Ranked nanobody variants against a bacterial AAA family ATPase

The target is a bacterial AAA family ATPase, possibly a single domain of it: MPKGTLIFFCGKMGAGKSTKSQEIALERNAVLLSEDEWLTSIYPNMIASLEDYVKYSSQIKPPIKRLVQSILNTATDVVMDFPANTVSQREWFREIFSEVEACHQLIYIDISNEICLEQIEKKTYRAT

The starting nanobody, numbered sequentially along its chain: QVQLQESGGGLVQAGGSLRLSCAASGYISIIDTMGWYRQAPGKEREFVAAIDDDGDTDYADSVKGRFTISRDNAKNTVYLQMNSLKPEDTAVYYCAAKFFLFGRTFEYWGQGTQVTVSS

The predicted pose of the binder on its target:
Amino acid sequence: MPKGTLIFFCGKMGAGKSTKSQEIALERNAVLLSEDEWLTSIYPNMIASLEDYVKYSSQIKPPIKRLVQSILNTATDVVMDFPANTVSQREWFREIFSEVEACHQLIYIDISNEICLEQIEKKTYRAT
Amino acid sequence: QVQLQESGGGLVQAGGSLRLSCAASGYISIIDTMGWYRQAPGKEREFVAAIDDDGDTDYADSVKGRFTISRDNAKNTVYLQMNSLKPEDTAVYYCAAKFFLFGRTFEYWGQGTQVTVSS
């Protein structure tokens, strides 16, 4: 049976990644999932530290994995705006698509490490 | 918490070499980029080099070809090999880890290590 494609991103430009994921979801008529939206909706005003993020992110991942796999099984593409910049982070995505034998596409946003570090700092500071 | 432990600074003659180390601990599976900055007296802190979790590197123009950043994944340690050192490389060198998660910047810095290059 054909499966949907799991689409996720590597790149250190937060707002650029979010914009790109929205564009691709529209182009492919895909379901878009955003970690920021899920955490903000489920845990409003509860994430103030890295410890909070790690805790709450880990709590939403198991049910999100099952949801994404169910969607992929209907031949529907899924775009995930979730962190995938480290090998460990990408292993979670590998679990998702490989367990249901779905295709994947990792989209690399090619920005230098210097630029990524600077943009993340400036963007967060300006956005608040 | 992410903690960064630096070592390897010191005094060296122009043309010499030093190797800086930065060992990371805490939440290391989500650290995507580590790097080095330096600050000379009376100057702003400036970027030197960075390396990501996949091993991709970037360098300031002033150090390209002389400095090499590398990592040892088994030890969660990043190295800066500094060759052909010049007096203008004299500075406090800071290890840094910066990453963007959940719409927020998380950044961690080492205490700094002094590198002094004499004529």

All structures and binding outcomes here are computed predictions, and none has been measured in an experiment.

Variant 1 is S29->D + F102->H. In the starting binder, S29 in CDR1 makes a backbone hydrogen bond to target T86, and F102 in CDR3 lies against target D36, L39, I47 and Y53. The pair ranks better and becomes the running best. In a shifted pose, D29 keeps the backbone bond and also meets target S88, H102 sits against target D36 and D81, and binder A50 reaches target N113. Histidine probably suits these acidic neighbours better than phenylalanine, though neither mutation can be credited alone.

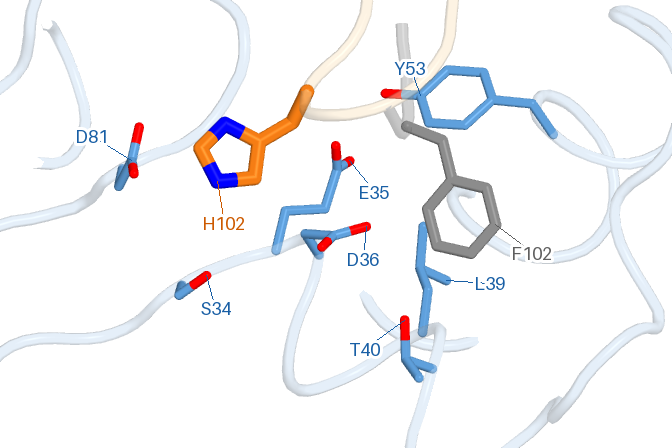
F102->H with target residues including D36, L39, Y53 and D81, the old side chain in gray, the new one in orange and the target in blue. Each close-up shows one of several predicted models, with close polar atoms joined by dashes; the text counts only contacts that most of the models share.

Variant 2 is D53->S + E107->Y. Binder D53 in CDR2 rests on target T86 and hydrogen-bonds to the backbone of target V87, while E107 in CDR3 touches target I120 and hydrogen-bonds to target T124. This variant ranks far worse than the running best. No reliable pose emerges, so there are no new contacts to read. Losing either carboxylate's hydrogen bond could contribute.

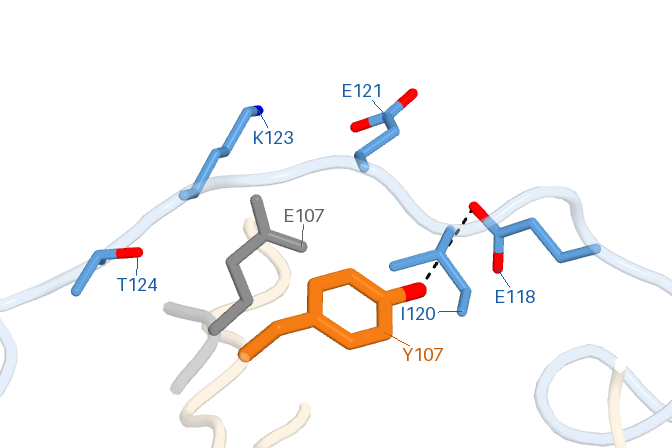
E107->Y with target residues including I120, E121 and T124.

Variant 3 is G103->R, at a CDR3 glycine with no lasting contact to the target. It ranks better, and R103 joins D29 and H102 in the running best. The arginine forms a salt bridge with target D36, and binder I30 moves from target L50 to Q89. The likely gain is a positive charge paired with an acid that glycine, having no side chain, cannot engage in this way.

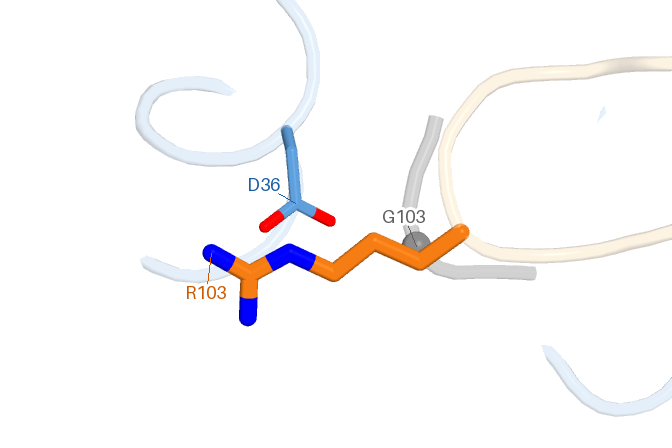
G103->R beside target D36.

Variant 4 is L101->V. This CDR3 leucine nestles against target Y53 and P83. With valine the design ranks worse. V101 still touches target Y53 but no longer reaches P83, which suggests that the shorter side chain leaves part of a hydrophobic patch uncovered.

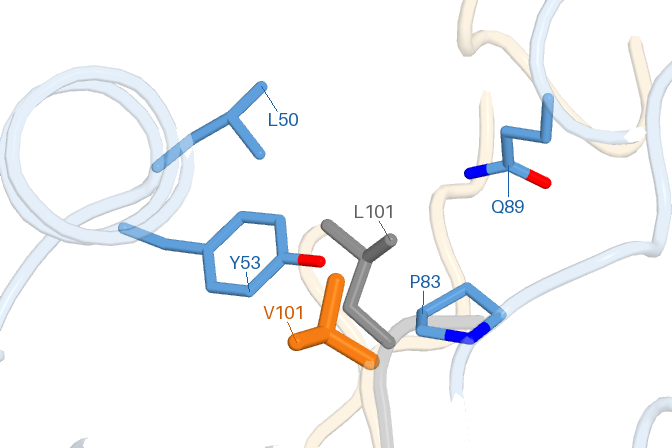
L101->V with target L50, Y53, P83 and Q89.

Variant 5 is L101->Y, replacing the same leucine against target Y53 and P83. It ranks worse than the running best. The tyrosine hydrogen-bonds to target D36 and touches target L39 and Y53, but misses P83. Nearby contacts rearrange, with binder D29 leaving target S88 and binder R104 leaving target I47. Since both a smaller and a larger residue lose target P83, leucine's size and shape appear to be what fits.

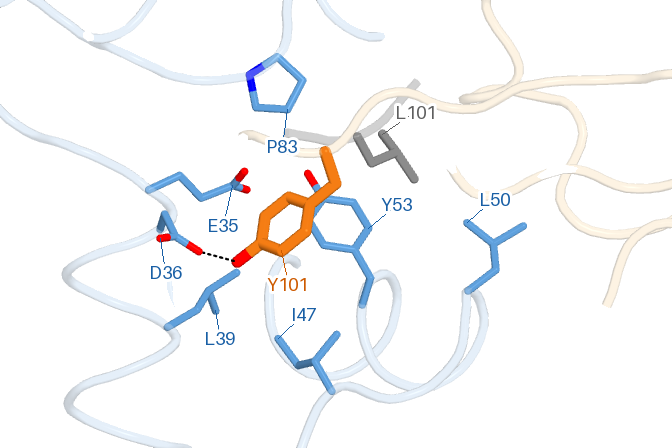
L101->Y with target residues including D36, L39, Y53 and P83.

Variant 6 is R103->H, at the arginine that forms a salt bridge with target D36. The result ranks worse. H103 still reaches target D36, now through a hydrogen bond, and binder I30 regains target L50. Histidine is shorter and mostly uncharged at neutral pH, so the comparison suggests that a full positive charge matters here.

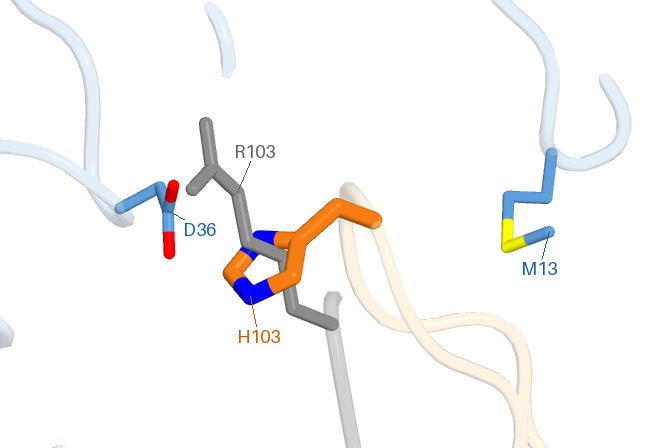
R103->H with target M13 and D36.

Variant 7 is H102->K. In the running best, this histidine hydrogen-bonds to target E35 and lies against target D81, F82 and P83. Lysine ranks worse. It hydrogen-bonds to target S18 and touches target D36 instead, while binder L101 loses target P83 and binder R104 loses target I47. Positive charge alone seems insufficient among these acids, and a compact polar ring may fit the space better than a flexible chain.

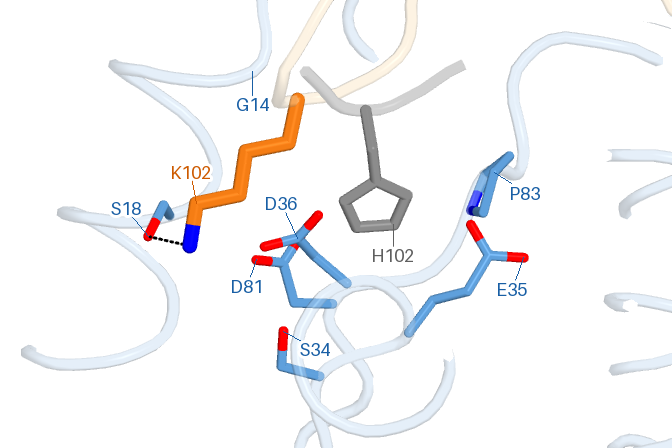
H102->K with target residues including S18, E35, D36 and D81.

Variant 8 is F100->E, at a CDR3 phenylalanine that leans on target K12. The ranking is essentially unchanged, and the running best keeps F100. The pose shifts, with E100 against target M13 and binder H102 hydrogen-bonded to target D36, while binder F106 loses target S49 and binder R104 loses target I47. Gains and losses may cancel, and the aromatic ring does not look essential.

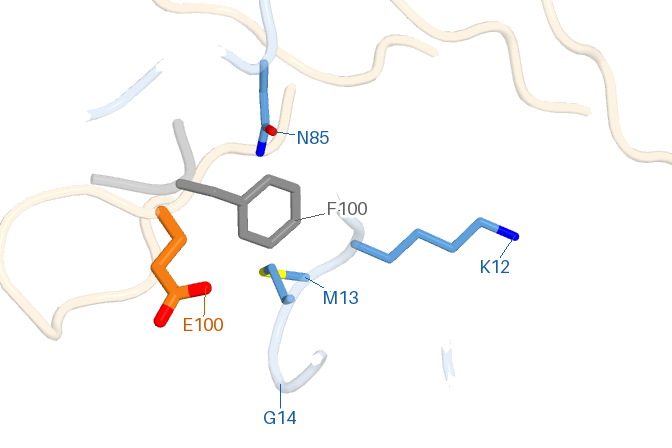
F100->E with target K12, M13, G14 and N85.

Variant 9 is D29->N + D53->Y. Binder D29 has a backbone bond to target T86 and touches target S88, and binder D53 meets target T86 and bonds to the backbone of V87. Together the mutations rank far worse. The binder cannot be placed with confidence, so contacts offer no explanation. A bulky tyrosine may fit poorly against the target backbone, but its effect is not separated from that of N29.

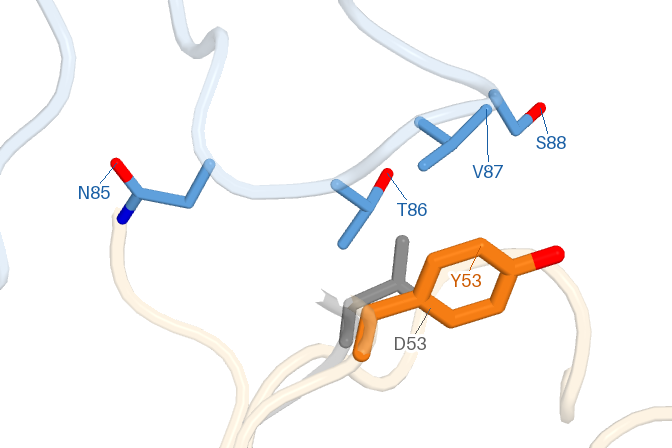
D53->Y, with the variant laid onto the earlier design's pose, beside target N85, T86, V87 and S88.

Variant 10 is D32->A + F100->E. Binder D32 in CDR1 forms a salt bridge with target K12 and a hydrogen bond with target N85, and F100 rests on the same lysine. The combination ranks far worse. Neither new residue holds a contact, the pose moves, and binder D53 comes away from target T86 and V87. Because F100->E alone makes little difference, losing D32 is the likelier cause, although the mutations may interact.

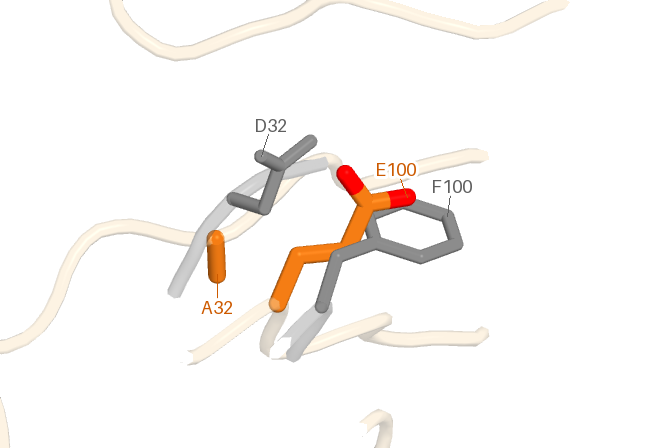
D32->A + F100->E, with the old binder laid onto the new pose and no target residue near enough to draw.

Variant 11 is F100->R, again replacing the ring that lies on target K12. It ranks far worse than the running best and yields no dependable pose. Repulsion from target K12 is a plausible reason, and would fit the tolerance for glutamate at this position, but there are no contacts to confirm it.

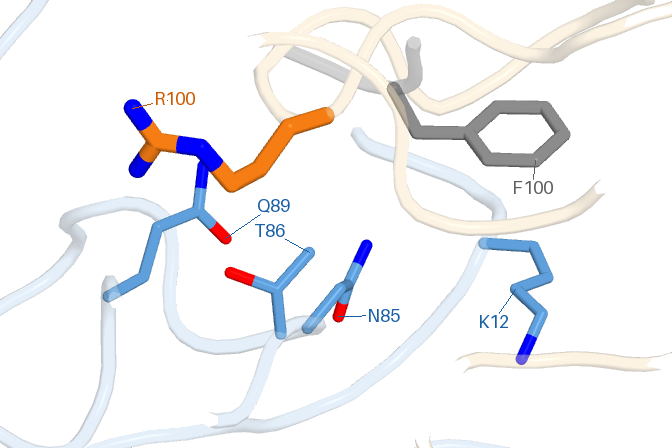
F100->R, with the variant laid onto the earlier design's pose, beside target K12, N85, T86 and Q89.

Variant 12 is Y27->K + I30->Q, both in CDR1. Y27 covers target L50, E51 and V54, and I30 touches target Q89. The design ranks far worse. Q30 hydrogen-bonds to target Q89, but K27 finds no stable partner. Binder D29 also loses target T86 and S88, and binder D32 loses its bond to target N85. The two larger nonpolar surfaces of tyrosine and isoleucine may help seat the whole loop, which the new hydrogen bond does not seem to do.

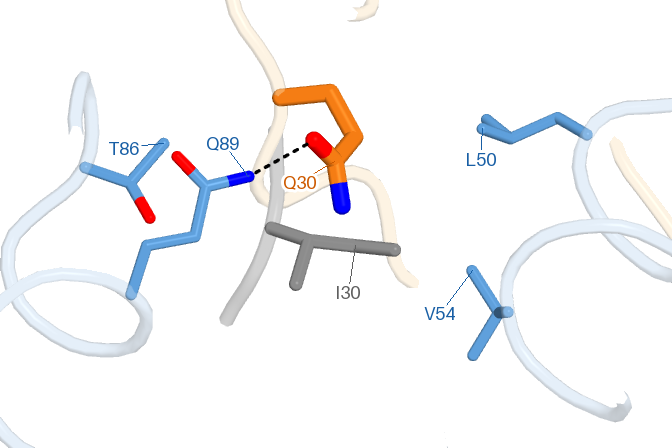
I30->Q with target L50, V54, T86 and Q89.

Variant 13 is I30->T + D32->H. The isoleucine contacts target Q89, and the aspartate bonds to target K12 and N85. This pair ranks far worse. In a shifted pose, T30 only grazes target T86 and Q89, H32 has no consistent contact, and binder D29 and D53 both lose contacts with target T86. Removing the charge pair with target K12 probably hurts, though the smaller residue at position 30 may share the blame.

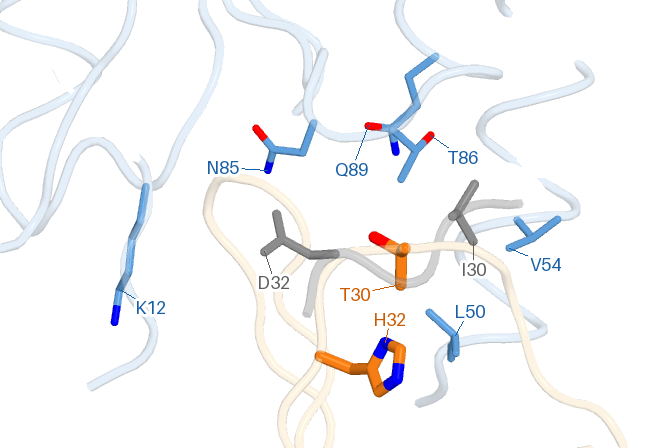
I30->T + D32->H with target residues including K12, N85, T86 and Q89.

Variant 14 is Y27->T, changing only the tyrosine that lies across target L50, E51 and V54. Threonine ranks far worse. It hydrogen-bonds to target E51 and touches V54 but gives up L50, and binder D29 and R104 lose target S88 and I47, respectively. This target helix seems to favor a broad ring over a small polar group, even one that makes a hydrogen bond.

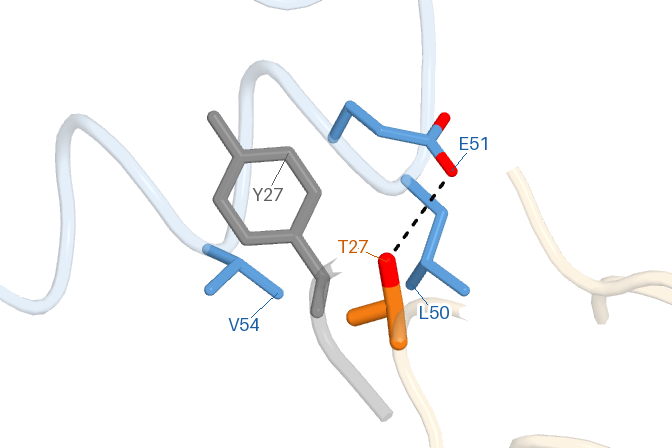
Y27->T with target L50, E51 and V54.

Variant 15 is I30->N, at the isoleucine that rests against target Q89. The mutation ranks far worse. N30 merely brushes target V54, T86 and Q89, while binder Y27 gains a hydrogen bond to target E51. These modest changes do not fully explain so large a drop. One possibility is that the amide is partly shielded from water without finding a bonding partner.

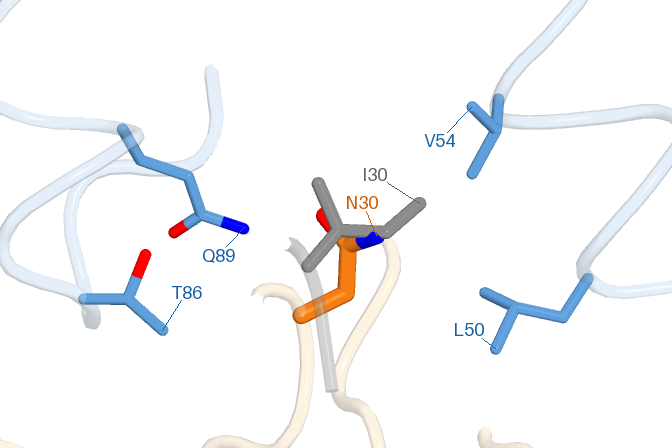
I30->N with target L50, V54, T86 and Q89.

Variant 16 is D32->S + D53->M. Binder D32 bonds to target K12 and N85, and binder D53 touches target T86 and bonds to the backbone of V87. Against the running best, it ranks far worse. S32 scarcely reaches target N85, and M53 makes no lasting contact. Binder K98 gains a salt bridge with target E121, but binder D58 comes close to the like-charged target E114. The lost aspartate bonds probably outweigh the new bridge, though their separate shares are unknown.

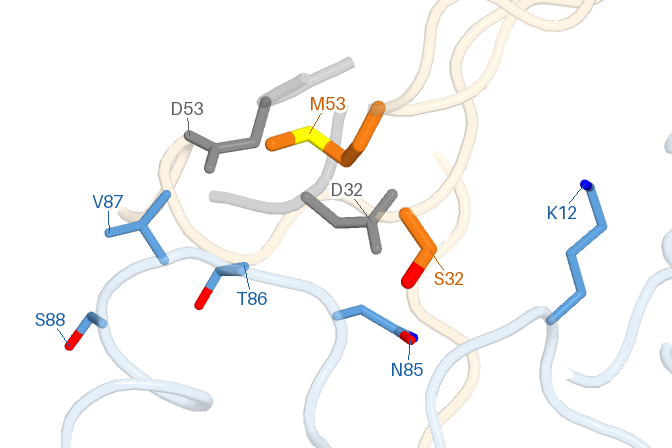
D32->S + D53->M with target K12, N85, T86, V87 and S88.

Variant 17 is I28->T, at a CDR1 residue with no regular contact to the target. It ranks better, and T28 is carried into the running best. Threonine makes no regular contact either, so the interface does not explain the gain. A small polar residue may suit an exposed position or favor a useful loop shape.

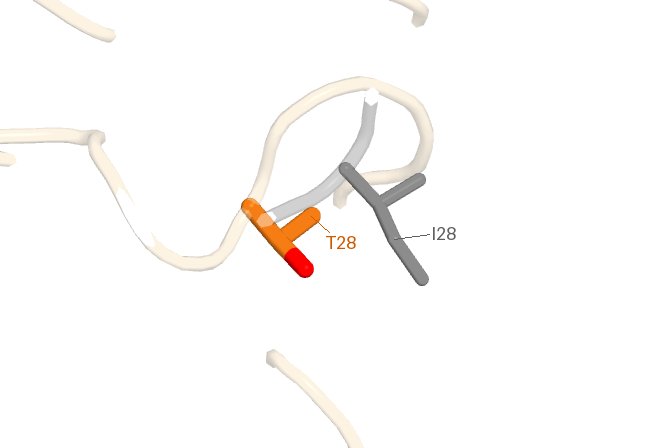
I28->T, with no target residue near enough to draw.

Variant 18 is T57->S + F106->L. T57 in CDR2 only skims target N113, while F106 in CDR3 lies against target S49, L50 and Y125. The pair ranks worse. The pose shifts, S57 has no stable contact, and L106 keeps only target L50. Binder F47, D56 and L101 lose their contacts with target E114, N113 and P83, respectively. Leucine may be too small to span the surface the ring covers, but the effect of S57 is not isolated.

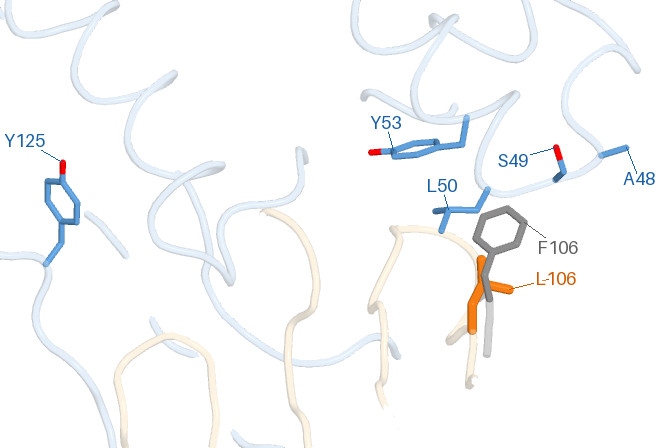
F106->L with target residues including S49, L50 and Y125.

The best design overall is variant 17, which carries I28->T + S29->D + F102->H + G103->R. It ranks far better than the start, and its interface is predicted with moderate confidence.

Its sequence: QVQLQESGGGLVQAGGSLRLSCAASGYTDIIDTMGWYRQAPGKEREFVAAIDDDGDTDYADSVKGRFTISRDNAKNTVYLQMNSLKPEDTAVYYCAAKFFLHRRTFEYWGQGTQVTVSS

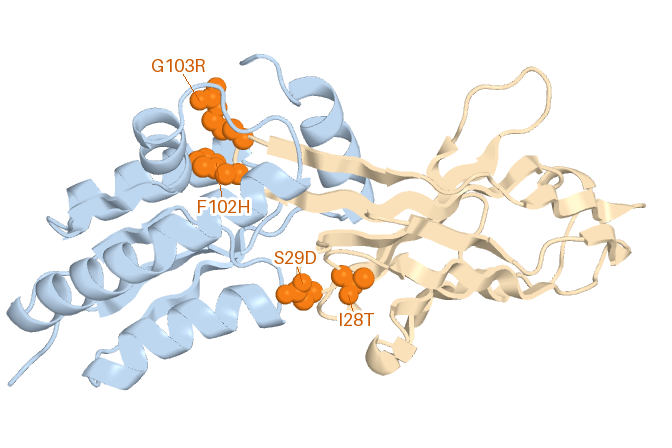
The whole final complex, with the target in pale blue, the binder in pale orange and the side chains that differ from the start as orange spheres.

The predictions favor a binder that covers the target's hydrophobic surface around L50, Y53 and V54. That means a broad aromatic residue at binder position 27, leucine at 101 to reach both target Y53 and P83, and probably phenylalanine at 106. Isoleucine is preferred at binder position 30, beside target Q89.

They also favor matched polar groups around that surface. Binder D32 faces target K12 and N85, and binder D53 bonds to the backbone of target V87. Every variant replacing either ranks far worse, although each also carries a second mutation. Binder D52 and D54 form salt bridges with target K12 and R90 but are never varied. Facing the acidic target D36 and D81, the preferred residues are arginine at binder position 103 and histidine at 102, with binder R104 also pairing with D36. The best design has threonine at 28, for unclear reasons, and aspartate at 29, whose benefit is not isolated.

The predictions argue against arginine at binder position 100 near target K12, polar replacements at 30, a small or flexible polar residue at 27, valine or tyrosine at 101, lysine at 102 and giving up the charge at 103. In these variants, a new hydrogen bond does not make up for the loss of a well-fitted nonpolar contact or a salt bridge.